# Designing a minibinder for SsrA-binding protein

The target is SsrA-binding protein: MATKAKKQPSAALITNKTARRDYDIRQTYTAGVVLTGAETKSLRTGHGHLKGAFVNIKDHELWLFNATINATNANRNALPEDQQTRARKLLVNKKQLRELVLAKEQGLTIVPLKILTKSRYIKVEIGSAKGLKKYDKRQKLKKRESKIESQRALKLSQH

The starting binder is: QGYEFSSADQALMFLYPGVGNIEALEENRDLLRIQIRQLRNSKFPNSPNTQEMIRFLQRQLRFVERRLREARAAERAQQ

In silico complex, binder last:
Amino acid sequence: MATKAKKQPSAALITNKTARRDYDIRQTYTAGVVLTGAETKSLRTGHGHLKGAFVNIKDHELWLFNATINATNANRNALPEDQQTRARKLLVNKKQLRELVLAKEQGLTIVPLKILTKSRYIKVEIGSAKGLKKYDKRQKLKKRESKIESQRALKLSQH
Amino acid sequence: QGYEFSSADQALMFLYPGVGNIEALEENRDLLRIQIRQLRNSKFPNSPNTQEMIRFLQRQLRFVERRLREARAAERAQQ
Repeated sequence: MATKAKKQPSAALITNKTARRDYDIRQTYTAGVVLTGAETKSLRTGHGHLKGAFVNIKDHELWLFNATINATNANRNALPEDQQTRARKLLVNKKQLRELVLAKEQGLTIVPLKILTKSRYIKVEIGSAKGLKKYDKRQKLKKRESKIESQRALKLSQH
Repeated sequence: QGYEFSSADQALMFLYPGVGNIEALEENRDLLRIQIRQLRNSKFPNSPNTQEMIRFLQRQLRFVERRLREARAAERAQQ
């Protein structure tokens, strides 16, 4: 019977905090991820983040780019700085890969949403997504223009 | 080397189909520009790993920009 003495991460979940603000998430998938032992240990203790991370397809495989897995004091030599943001292979089945390729063809992107560190094997939740920047920028501009017009009209009436 | 010209181009053609999908090409162009900027503003922008990722995205961007020019030229020729 195997003992899992190191399966209690202090941070159960590493979340991409801006994903739903910046994107309309269409479909979500749970992918495996190829990690070293040092990287697994770091993630289980909450030493990582998804700020600036993205997913792309390279050579018909799914890759997680620019996700940061920081070294701990215990594994600094096994996880040098230039390896902390290395590209990491994501593991999905053929159906999931086909759906993600189709999404990319349609102009959608693939965003990492969270790293699941509670389970026996670390997983990455990813989603096909549409950028909200055109819509959010347009809505922001409309609100700003309406506010400025109201403030300008008020000023003129006070003259 | 890690990079084969015809294999990479075939994958890019598959992901970024050509003429008639200008909107998808524009979305992918804008996304790639953002991703390159994110890597240049990352914690280790000059590391060999980060620079390799930037070069990969720059090649994708160059391909998408070429397909976009071709799509726009084909649209003008119909006028």

All structures and shifts in binding here come from computation, not experiment.

## The first helix and its flanking loops

What happens with binder mutations Q38H and L39I, where Q38 grazes target G52 and F54, and L39 rests on target F54 and N66? The pair is predicted to be harmful. H38 meets G52 and makes a backbone hydrogen bond to N66, while I39 keeps both partners, so the contacts leave this unexplained.

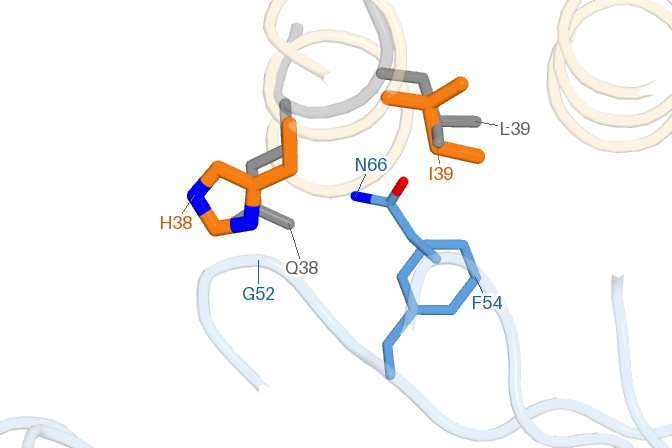
Q38H and L39I, with old side chains gray, new ones orange, and target G52, F54 and N66 blue. Here and below, any dashes link polar atoms that lie close in one sampled model; some don't hold up in repeat predictions, and the text doesn't count them.

Binder L15 lies against target I57 and V101, and binder Q35 against target F54. How do L15Y and Q35V fare? They bring a large predicted loss. No reliable pose emerges; tyrosine's bulk or valine's shorter reach could be responsible.

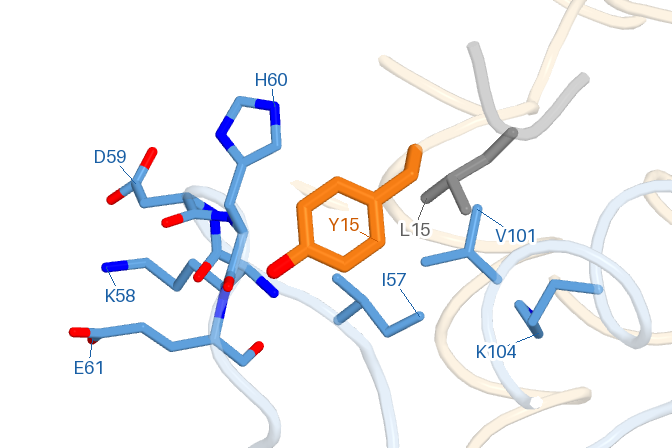
L15Y overlaid on the earlier pose, near target I57, V101 and K104.

What about F14V and F44S, replacing rings that touch target V101 and E81, respectively? This is predicted to be harmless, but is not kept. Both contacts fade, perhaps offset as binder K43 reaches target E81 and Q84.

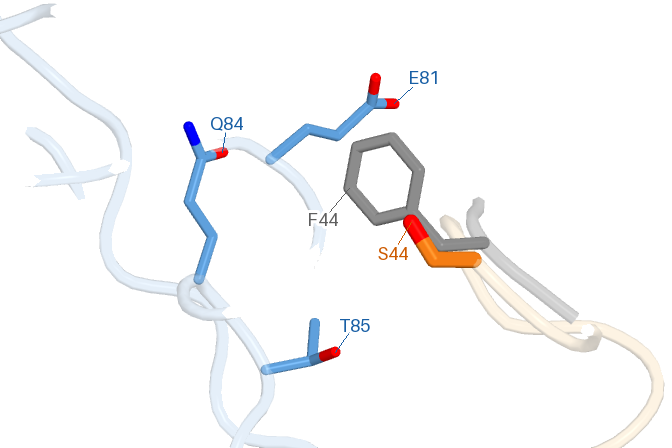
F44S beside target E81, Q84 and T85.

Binder E27 and L32 only brush target G107 and N56, respectively. Do E27D and L32R matter? The predicted loss is large. R32 sits near target K104, the pose shifts, and binder F14 and L15 lose their packing, suggesting repulsion between positive charges.

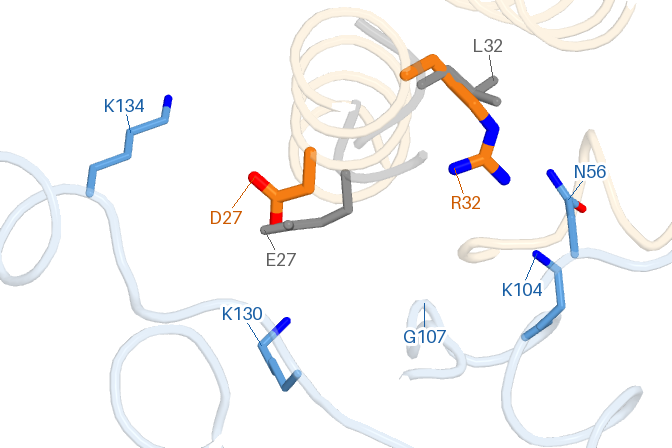
E27D and L32R with target N56, K104, G107 and K130.

What comes of Y3F and L12T, at loop positions with no lasting target contact? A predicted gain makes this mutant the current lead. Neither new residue holds a contact in this model, so the cause is unclear.

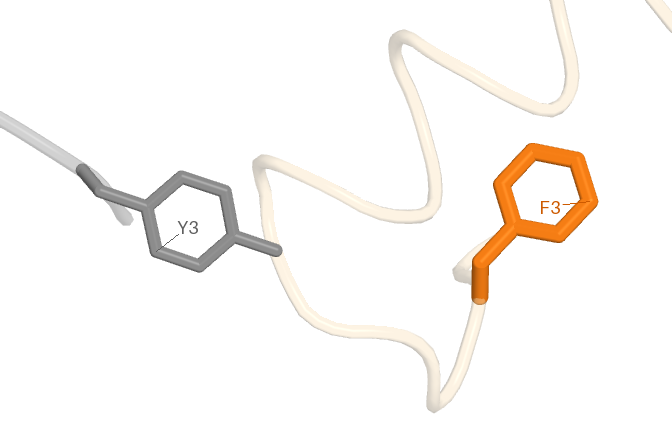
Y3F, with the old binder overlaid on the new pose.

Binder Q35 leans on target F54, while binder Q38 skims target G52, F54 and N66. What do Q35Y and Q38S do? They are predicted to be very harmful. The binder finds no convincing placement, possibly because position 35 needs glutamine's slim, polar shape.

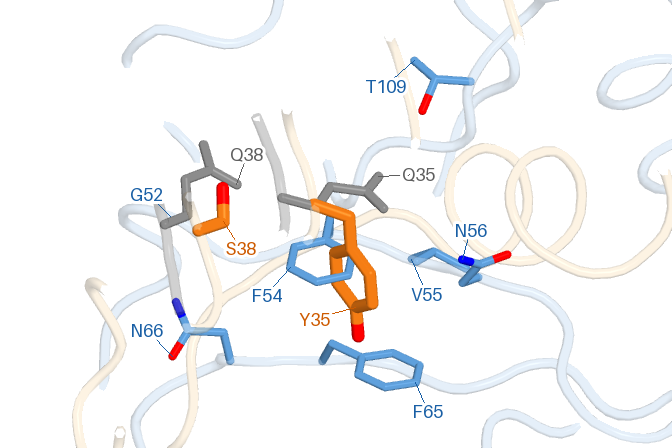
Q35Y and Q38S overlaid on the earlier pose, near target F54, N66 and T109.

How about L15I and A24V, where the leucine touches target I57 and V101 and the alanine touches target Q106? A large predicted loss follows. I15 retains only I57, and although V24 adds target G107, binder N28 loses its hydrogen bond to the target's K104 backbone. Branching near the backbone may fit poorly at either site.

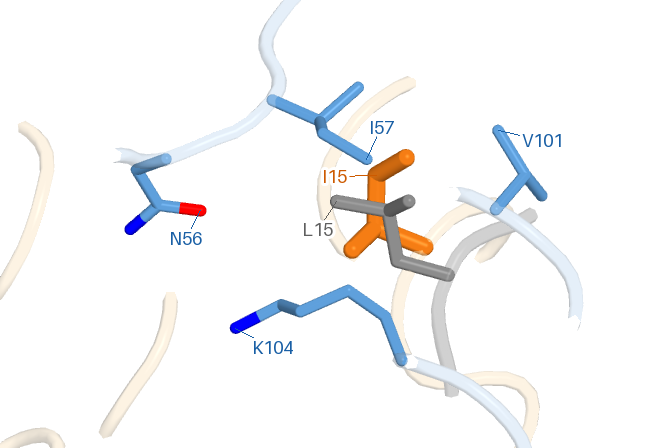
L15I among target I57, V101 and K104.

## The second helix and the loops

Binder T50 has no regular partner, and binder L57 sits on target F54. What follows from T50I and L57V? The pair is predicted to be helpful and joins the current lead. I50 reaches target T85, V57 touches target F54 and F65, and binder K43 gains hydrogen bonds to target N70 and Q84. Redistributing nonpolar bulk may seat the helix better.

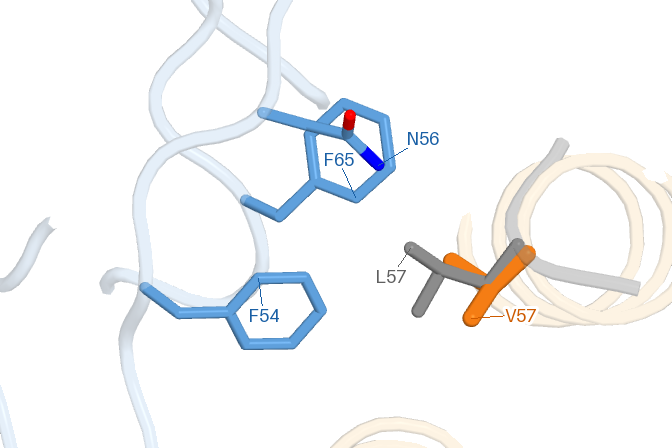
L57V near target F54, N56 and F65, with the old binder overlaid on the new pose.

What of F5Y and F44A, when F5 has no stable contact and F44 covers target E81 and Q84? The result is a predicted loss. Neither replacement engages the target, the pose moves, and hydrogen bonds to target N70 and D82 disappear. The ring may brace this loop, although the starting design tolerates serine there.

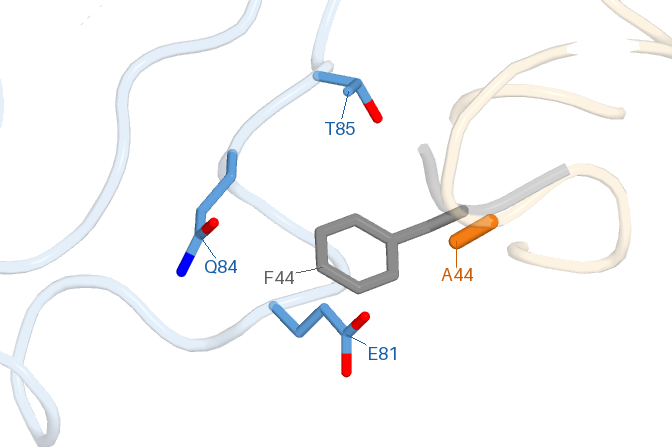
F44A beside target E81, Q84 and T85.

Binder L15 contacts target I57 and V101, and binder S47 hydrogen-bonds to target D82. How does L15I do alongside S47R? This mutant is predicted to be very harmful. R47 forms a salt bridge with target E81, but I15 leaves its nonpolar partners and binder N49 loses a backbone hydrogen bond to D82. The charge pair apparently cannot compensate.

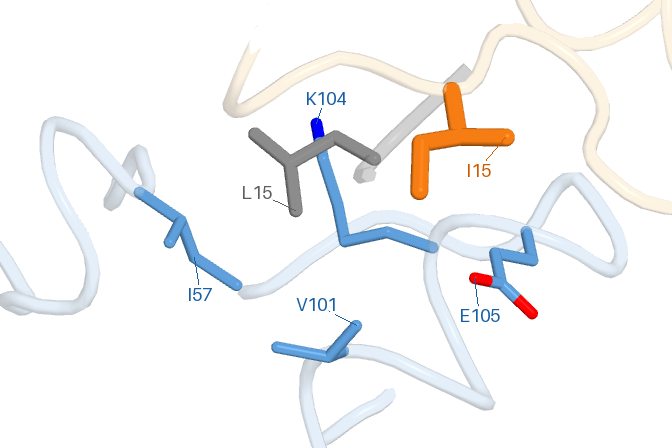
L15I with target I57, V101 and E105.

What if K43N and S47H replace the lysine bonding to target N70 and Q84 and the serine bonding to target D82? The predicted loss is again large. N43 merely grazes target H49, H47 touches D82 without a hydrogen bond, and binder N49 loses bonds to D82. This polar network probably depends on side-chain length.

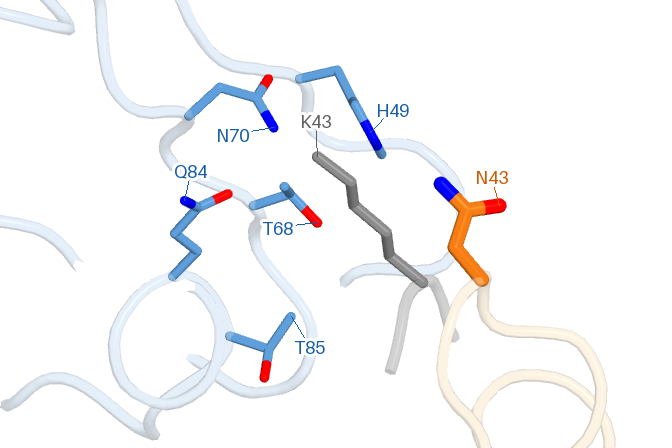
K43N with target H49, N70 and Q84.

Do E75D and R76M change anything at the second helix's far end, where neither original residue holds the target? Predicted binding stays about level, and the current lead stands. The replacements also lack steady contacts, which likely explains it.

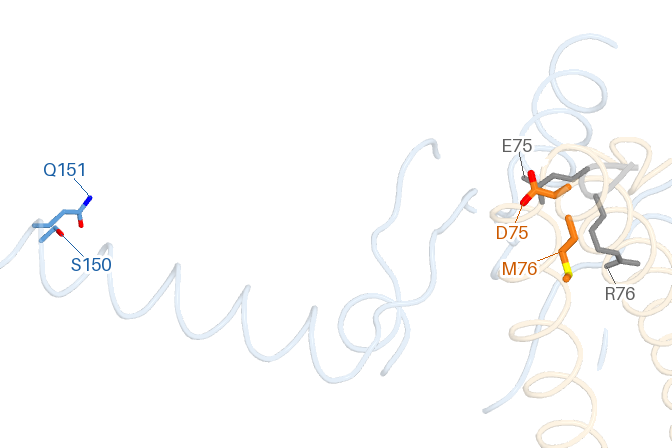
E75D and R76M with target S150 and Q151.

Binder A8 has no steady partner, whereas binder L15 rests on target I57 and V101. What do A8D and L15Q bring? They are predicted to be harmless, though not adopted. Q15 makes a backbone hydrogen bond to target E105 and binder T12 meets target H60, so a rearranged loop may make up for lost packing.

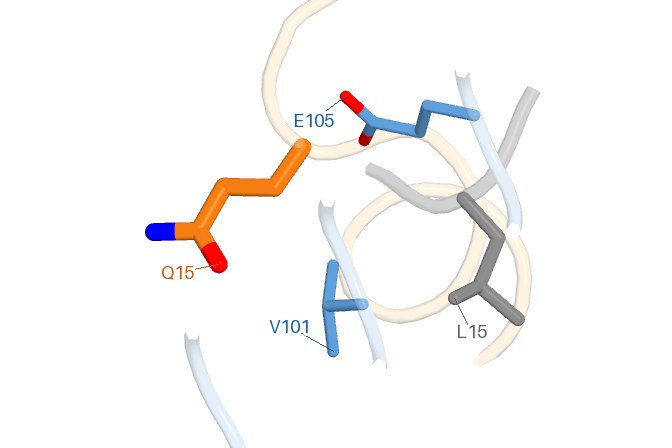
L15Q near target V101 and E105, with the old binder overlaid on the new pose.

## Both helices and the N-terminal loop

How do E4L and V57Y fare, given that E4 lacks a lasting contact and V57 nestles against target F54 and F65? They produce a large predicted loss. No dependable pose is found; tyrosine may overfill a site that accepts leucine or valine.

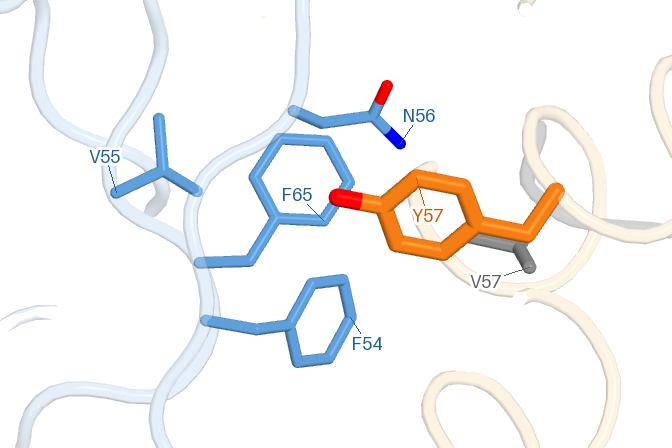
V57Y overlaid on the earlier pose, near target F54 and F65.

Binder Q38 meets target G52 and N66, and binder M53 spans target F65, R86 and A87. What happens with Q38K and M53S? Little changes in predicted binding, and neither is kept. K38 preserves the backbone bond to N66 and adds target F54, while S53 retains only F65. New hydrogen bonds elsewhere may balance the reduced packing.

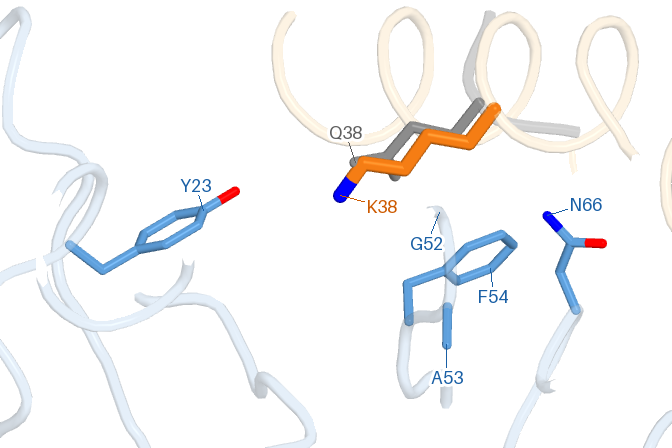
Q38K beside target G52, F54 and N66.

And Q35R with S42T, where Q35 touches target F54 and hydrogen-bonds to target T109, and S42 brushes target N66? These are predicted to be very harmful. As with the other Q35 mutants, no trustworthy pose results. That implicates the glutamine, though it is never mutated alone.

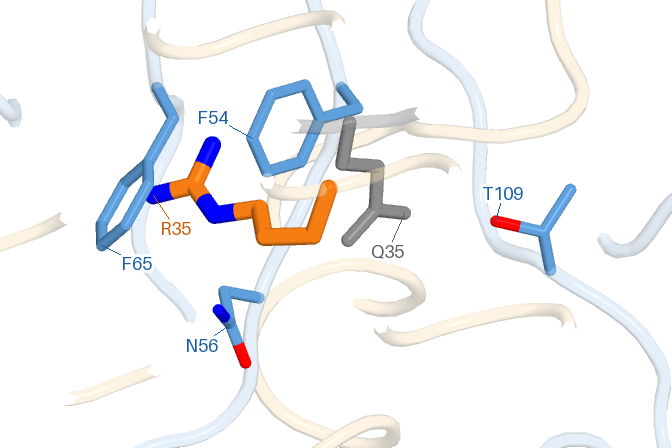
Q35R overlaid on the earlier pose, near target F54 and T109.

Binder A8 holds no contact, while binder N28 hydrogen-bonds to the target's K104 backbone. Where do A8K and N28S lead? They give a predicted gain and enter the current lead. K8 finds no steady partner, S28 only skims target K104 and G107, and binder F14 loses its packing, so the contacts do not account for it.

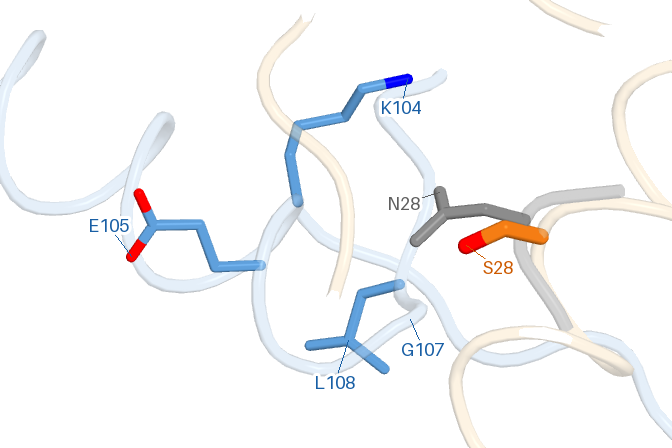
N28S near target K104 and G107.

What about V19K and E27N, when V19 has no consistent contact and E27 grazes target G107? The mutant is predicted to be neutral and is set aside. K19 stays unengaged and N27 still grazes G107, consistent with both positions being peripheral.

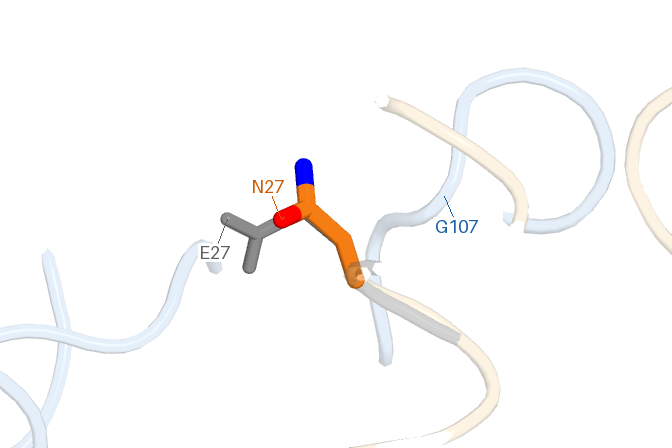
E27N near target G107, with the old binder overlaid on the new pose.

## The whole interface

The best design carries Y3F, A8K, L12T, N28S, T50I and L57V, for a large predicted gain over the start: QGFEFSSKDQATMFLYPGVGNIEALEESRDLLRIQIRQLRNSKFPNSPNIQEMIRFVQRQLRFVERRLREARAAERAQQ

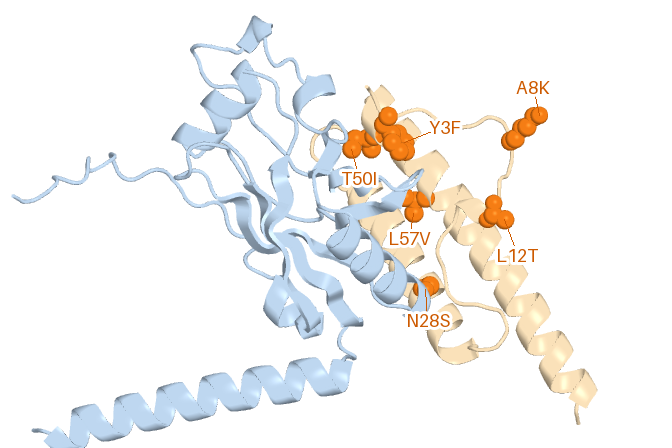
The final complex, with the target pale blue, the binder pale orange and mutated side chains as orange spheres.

The predictions favor nonpolar cover for target F54 and F65, supplied by binder L39, M53, F56 and a compact V57, with I50 against target T85. In the final model, binder F3 also lies against target W63 and F65. Neutral amides suit this patch's rim, where binder Q35 and Q60 hydrogen-bond to target T109 and N56.

Between the helices, they favor a long K43 reaching target N70 and Q84, F44 over target E81, and small polar S47 and N49 bonding to target D82. In the binder's N-terminal loop, L15 suits target I57 and V101, though glutamine appears tolerable, while Y16 and P17 engage target K104 and E105.

Since the mutations come in pairs, the cautions are inferences: the predictions argue against replacing binder Q35, isoleucine or tyrosine at 15, a large ring at 57, bulky residues at 47, and positive charge at 32 near target K104.